Mutating a minibinder against the dihydroxyacetone kinase subunit DhaL

The target is DhaL, the ADP-binding subunit of the PTS-dependent dihydroxyacetone kinase of Enterobacterales.

Target sequence: MADKDIGFILKNTGMTLLSSVGGASGPLFGTFFIRAAQAANAKQSLDLAELQHMMQEGVEGVVMRGKAEPGDKTMCDAWWPVVGSLRQSAQQQLSVAQALQRAAECAQQAVEATIAMQARKGRASYLGERSIGHQDPGATSVMLMVKTLAEIAA

The site is a mostly helical surface. It includes a hydrophobic stretch around target I6, I9, F29, F33, M145 and L149, and a region farther along around target R123, Y126 and L127. The binder has 66 residues, with a short leading loop and two helices.

Starting binder: HNPSLDDMRSFLDVFAQRLREVDAADKALLAREGLSGESLDRSVANRERISERLLARARVRRRAAQ

Predicted structure:
């Protein structure tokens, strides 16, 4: 069965990303999707509570694997605000579309905040002070994920 | 609306492409600084391996001191 449920396609995407994207982003997004897949098992659609839970599980996997701390200039600097925004929206019983729009705005602001950070993890840490002044690429990818999902759910 | 299975498939296709584009742009930035993304990925992996070995030794020493 090619596409059994949402968990199935998330797991397949995660396994593909482990080998096909450079830097820490491949393994970390791979981990995110493999963990998210467990939360989306047997789902044919996602309401806001299910979406928030799925995202939370994926981010927990990323944090465990990458050992990031706030301000390290990593994808987690965007993930933590995004998950917080989705949790707040779920508590307020917003629609998925409203929640994702808010999370996308939150992610944009988080990415902008990474510009001033000096990278402490990943390939960018070898730039030292030269990493300052550029958006963190992992955080940028998180923002694009949330924006893409917001567009689909609009 | 609540994304369906088909919506999630579309999302994953678009995102996978965007992720590759971000990685390509980051490699280009590193190249302008005289660095190779692939070489740095190997250096990061090696640094992480050494750090894990040091932490493992510290845990053994703490247990032995108890």

All structures and binding effects here are predicted by computer, and none is measured in a laboratory. Each step mutates the running best, which at first is the starting binder.

The first step combines P3L, in the binder's leading loop, with L35F, between its helices. Set against the running best, the variant is indistinguishable in predicted binding. Leucine keeps the proline's backbone hydrogen bond to target L46 but moves its side chain onto target L51, V96 and A153, while binder H1 loses hydrogen bonds to the target's C-terminus. F35 rests on target L127, as L35 does. Neither mutation is kept.

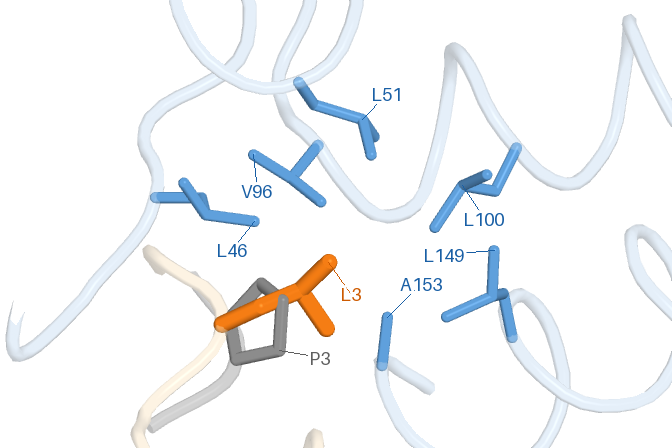
P3L near target L46, L51, V96 and A153, with the old side chain in gray, the new one in orange and target residues in blue. These views use one predicted model apiece and draw its polar contacts as dashes; some don't hold up in repeat predictions, and the text doesn't count them.

Next come R9Q and L19I, both in the first helix. Relative to the running best, the pair is expected to bind about the same. Glutamine gives up the salt bridge to target D3 and lies against target I9. Isoleucine stays on target V21 and F29, trading L17 for S141. The exchanges appear tolerable together, and the running best stands.

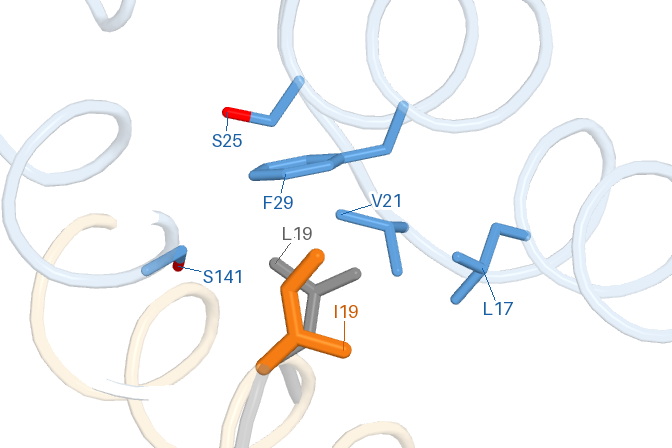
L19I among target L17, V21, F29 and S141.

With the running best as the baseline, A58W, in the second helix, leaves predicted affinity about level. Neither alanine nor tryptophan makes steady contact with the target in this pose, so the large ring probably has nothing to bury itself against. The binder keeps its alanine.

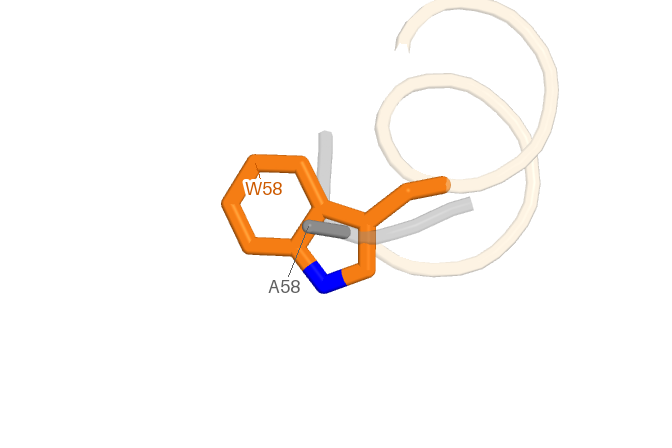
A58W, with no target residue close enough to be drawn.

Given L30E, in the first helix, the binder is predicted to bind the target more readily. The leucine lies against target R123 and L127, whereas the glutamate forms a salt bridge with R123, a plausible source of the gain. The pose also shifts. Binder P3 reaches target V96, F11 reaches target I152, and the backbone of G37 hydrogen-bonds to target H134. Binder R18 loses its salt bridge to target E151, and V22 leaves target P137. This variant becomes the running best.

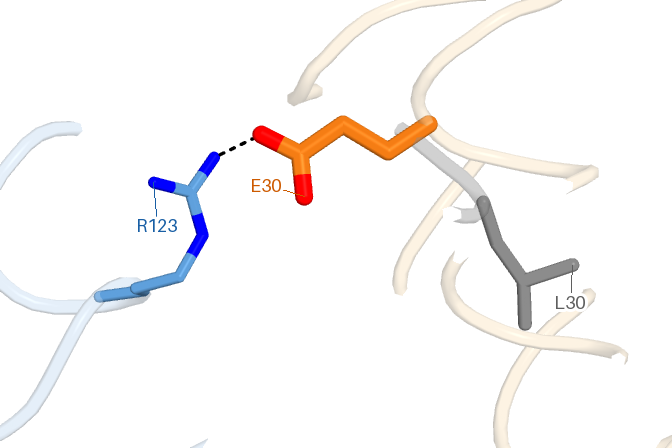
L30E beside target R123, with the old binder laid onto the new pose.

In the E30Y variant, the modelled interaction with the target is greatly weakened. Tyrosine covers target R123 and L127 and hydrogen-bonds to the backbone of A124, but it cannot form the salt bridge. The pose shifts, and several earlier contacts return, including binder R18 with target E151. Charge seems to matter more here than added surface, and E30 stays.

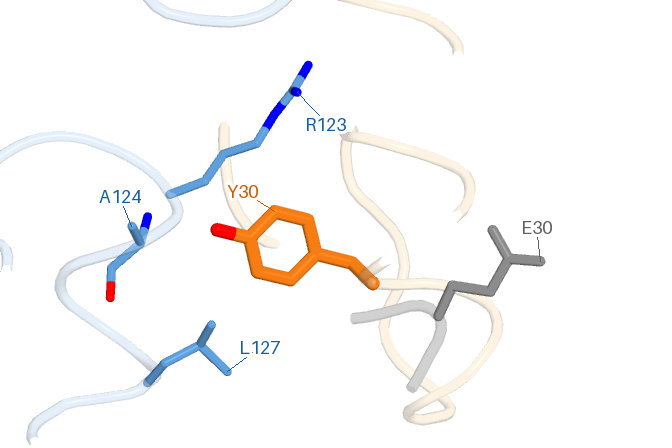
E30Y with target R123, A124 and L127, the old binder laid onto the new pose.

A16L, in the first helix, makes the binder bind much worse in the prediction. Alanine only grazes target T13 and L17, while leucine presses against both. The pose shifts, binder L19 loses target L17, and binder P3 and F11 lose target V96 and I152. The likely reading is that the larger side chain wedges the helix out of position, so an added hydrophobic contact can cost more than it brings. The mutation is dropped.

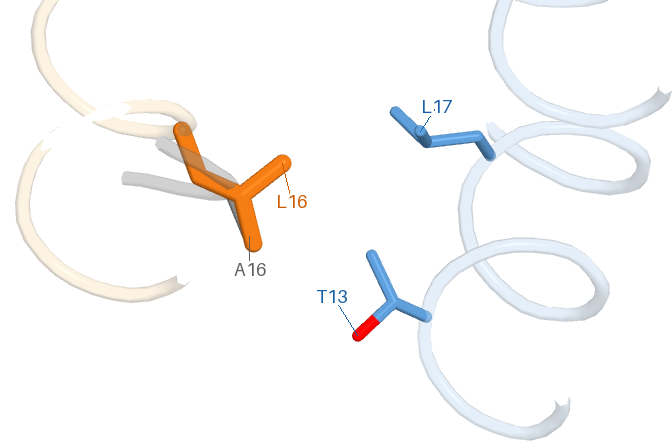
A16L facing target T13 and L17.

The R20N variant, also in the first helix, is set against the running best, and its computed binding is inferior. Arginine merely brushes target V21, whereas asparagine makes a hydrogen bond to target S20. The contacts do not explain the loss, although asparagine's poorer fit to a helical backbone may contribute. R20 remains.

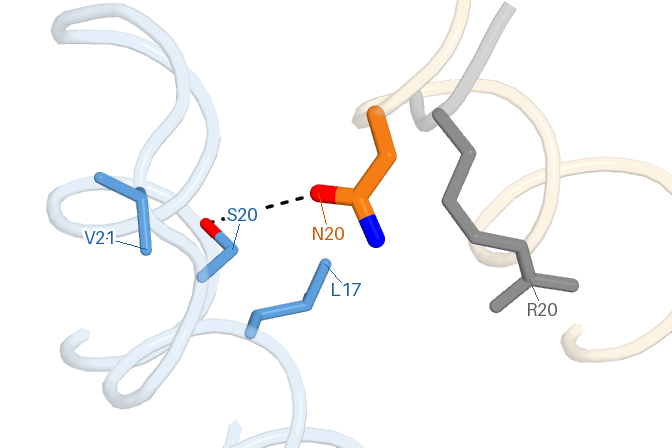
R20N near target L17, S20 and V21.

Relative to the running best, E30L together with D41E is expected to bind far worse. Leucine returns to target R123 and L127 in place of the salt bridge. In the second helix, D41 rests against target H134 and hydrogen-bonds to it, while the longer glutamate finds no steady partner. The pose shifts again. The result agrees with the earlier preference for glutamate over leucine at position 30, but the share due to D41E cannot be separated. Both are discarded.

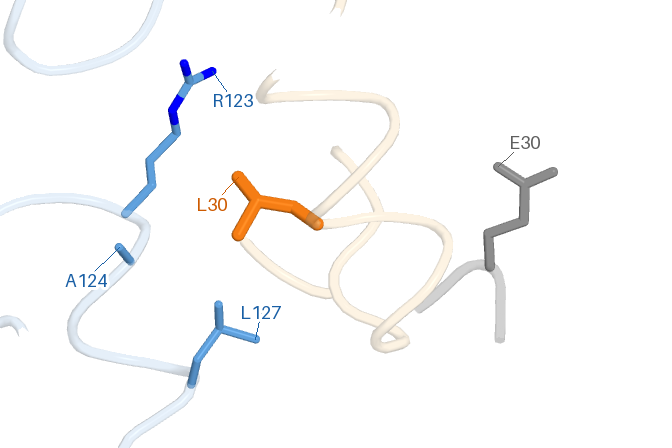
E30L with target R123, A124 and L127, the old binder laid onto the new pose.

Taking the running best as the baseline, R9L holds predicted affinity about where it is. Leucine keeps the arginine's contact with target I9 and loses the salt bridge to target D3. Together with the earlier glutamine variant, this suggests that the charge pair contributes little, perhaps because water competes for it. The running best is unchanged.

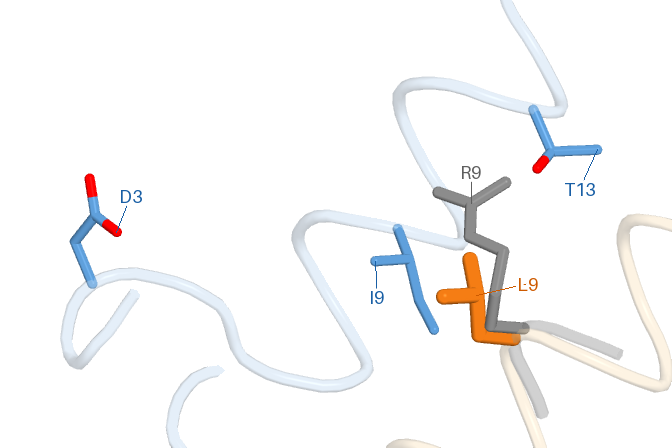
R9L near target D3, I9 and T13.

Carrying L12H and F15Y, both in the first helix, the binder is predicted to bind much as before. Histidine lets go of target L10 and F33, stays on I9 and T13, and adds a hydrogen bond to T13, which may offset the lost packing. Tyrosine occupies the phenylalanine's place against target F29, F33 and M145. Neither is adopted.

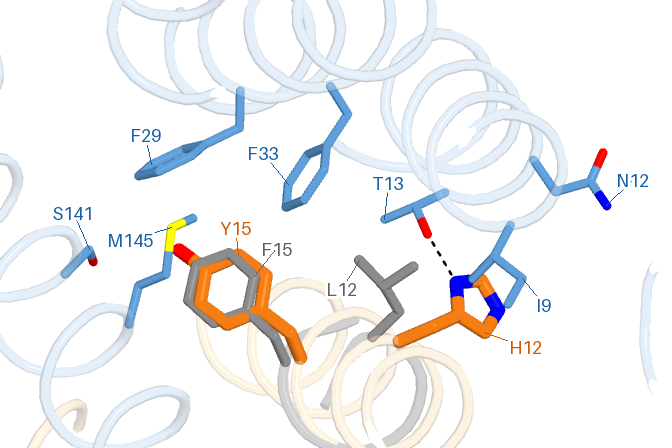
L12H and F15Y among target I9, T13, F29, F33 and M145.

In the S43Q variant, altered in the second helix, the computed interaction is strengthened. Serine and glutamine both lie against target P137, so the partner list alone does not explain the gain. The longer side chain may cover the proline more fully, and glutamine generally suits a helix better than serine. Elsewhere, binder L40 gains target S131 and binder F11 gains target F33, though the latter also appears in variants that bring no benefit. S43Q joins L30E in the running best.

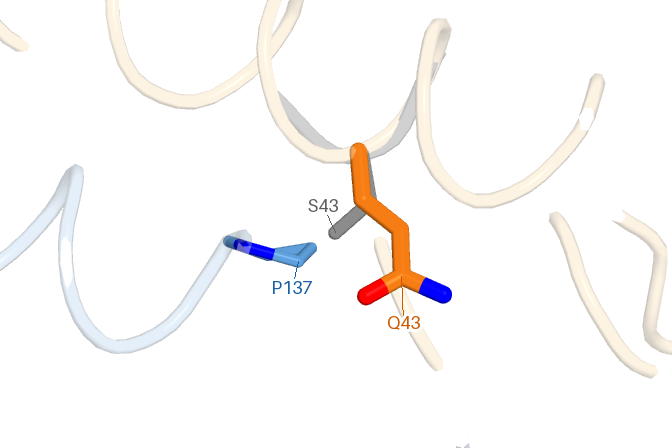
S43Q beside target P137.

P3L, now on its own, makes no appreciable difference to predicted binding. The backbone hydrogen bond to target L46 persists, and the side chain moves from target L46 and V96 to L51, V96, L149 and A153. Binder H1 meanwhile loses its hold on target A153, so the gains and losses may cancel. The proline stays.

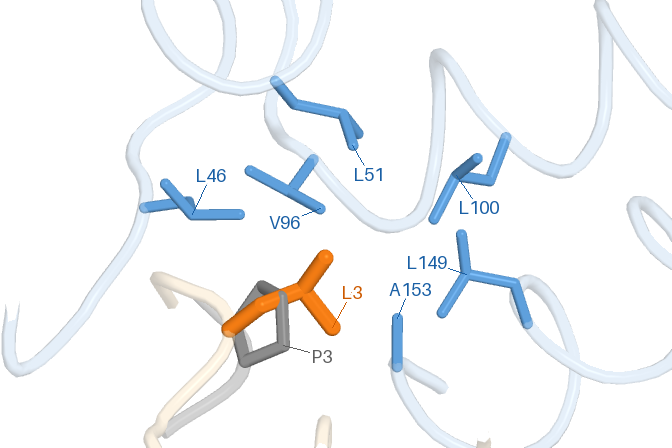
P3L among target L46, L51, V96, L149 and A153.

When the E30D variant is set against the running best, their modelled binding is indistinguishable. Aspartate is shorter but still forms the salt bridge to target R123. Since both acids outperform leucine and tyrosine, the negative charge appears to be what counts. E30 is retained.

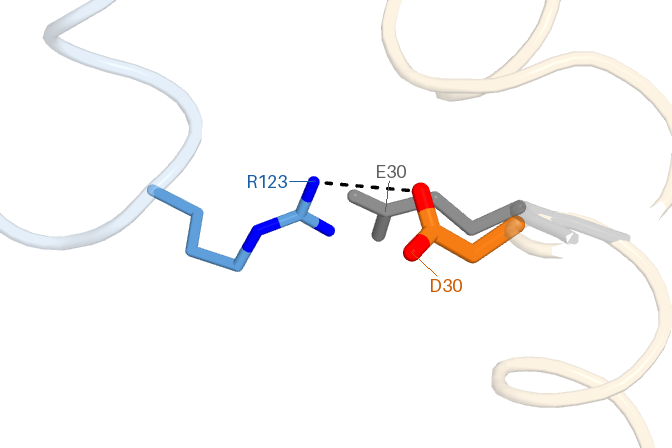
E30D beside target R123.

Relative to the running best, D7A, early in the first helix, probably binds about the same according to the model. Aspartate leans on target I152, which alanine hardly reaches, and binder H1 again loses target A153. Neither contact seems to carry much weight, and the running best stands.

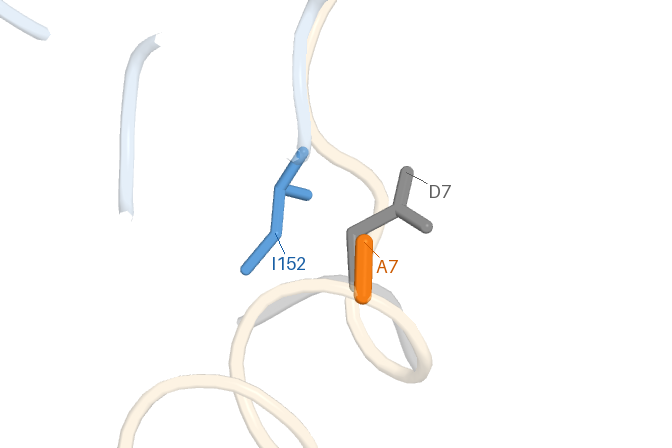
D7A next to target I152.

With the running best as the baseline, R18F in the first helix and A58W in the second together raise predicted affinity. Arginine lies on target L144 and hydrogen-bonds to its backbone and to target T148. Phenylalanine gives up those bonds and sits against target S141 and L144. Tryptophan now reaches target E151 and I152, which the alanine does not. Binder M8 also gains target L149 and V14 gains target I152, while H1 loses target A153.

The two rings plausibly bury more of the target's last helix. A58W alone was neutral, but that was before the pose shifted, so neither mutation can take sole credit. Both enter the running best.

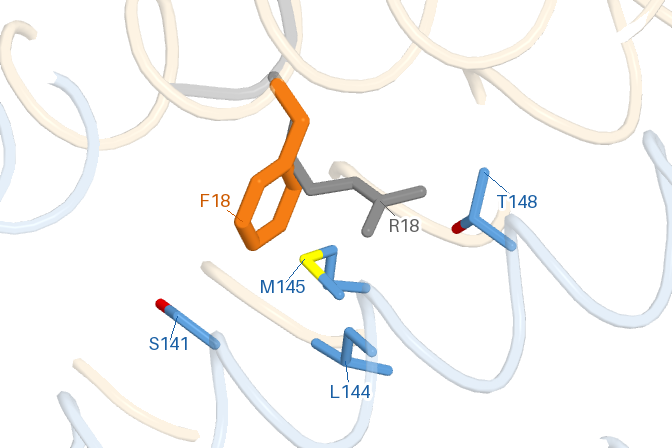
R18F among target S141, L144, M145 and T148.

Given V44Y, in the second helix, the binder is expected to bind about as readily as before. Valine touches target Q135 and P137, and tyrosine keeps Q135 while swapping P137 for T140. Binder S10 picks up target I152, but binder P3, M8 and L40 lose target L46, L149 and A124, respectively. The ring seems to redistribute contacts without net benefit, and V44 stays.

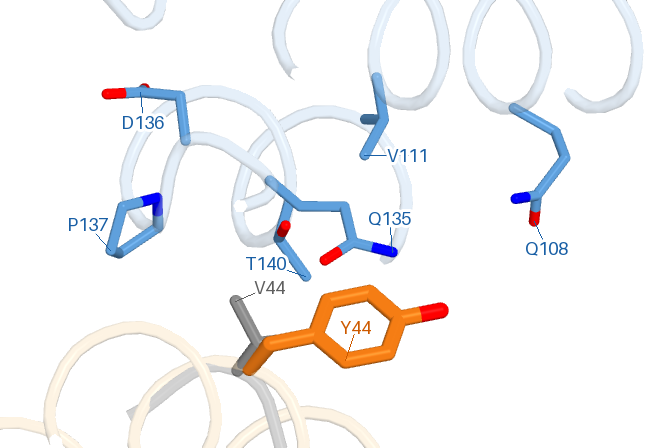
V44Y near target Q135, P137 and T140.

In the variant with the loop mutations N2R and L35F, the predicted interaction is preserved. Arginine keeps the asparagine's contacts with target L46 and D47 and adds a salt bridge to target E50. Phenylalanine spreads from target L127 onto R123 and A124, while binder P3 loses its packing against target L46. The added contacts bring no evident return, so neither mutation is carried forward.

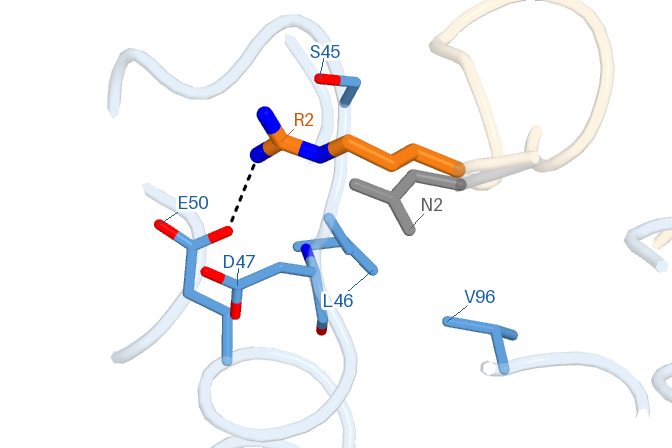
N2R near target L46, D47 and E50.

K27T, in the first helix, leaves the binder binding no differently in the prediction. Lysine only skims target G22, and threonine has no steady contact, so there is probably little to lose at this position. The running best keeps K27.

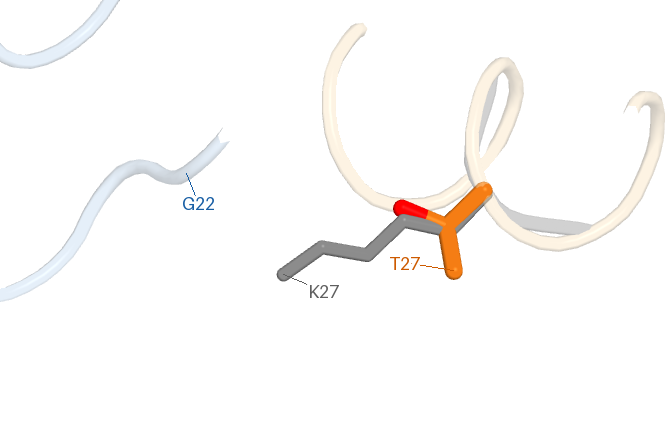
K27T near target G22.

The best design overall carries R18F, L30E, S43Q and A58W. It is predicted to bind far better than the starting binder, and its interface is modelled with confidence.

Final binder: HNPSLDDMRSFLDVFAQFLREVDAADKALEAREGLSGESLDRQVANRERISERLLARWRVRRRAAQ

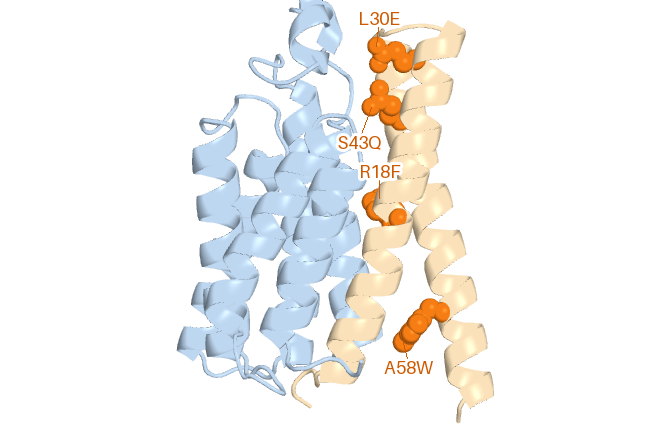
The final complex, with the target in pale blue, the binder in pale orange and the side chains that differ from the start as orange spheres.

For this target, the predictions favor a hydrophobic face on the binder's first helix. Binder L5, M8, F11, L12, F15 and L19 cover the surface formed by target I6, I9, L17, F29, F33, M145 and L149, though histidine at 12 and tyrosine at 15 are tolerated together. Aromatic residues at binder positions 18 and 58 are favored as a pair, against target S141, L144, E151 and I152.

The clearest preference is for an acid, either glutamate or aspartate, at binder position 30 opposite target R123. Glutamine is favored over serine at position 43, beside target P137. Binder L40, D41, V44 and R47 complete that side of the interface around target H134 to S141, although their individual contributions are not isolated.

The predictions argue against leucine or tyrosine at position 30, against replacing the small A16 with leucine, and against asparagine in place of R20. The mutations tried at positions 2, 3, 7, 9, 27, 35 and 44 change little, even when they add contacts. Extra bulk is favored only where it appears to fit without pushing the binder out of its preferred pose.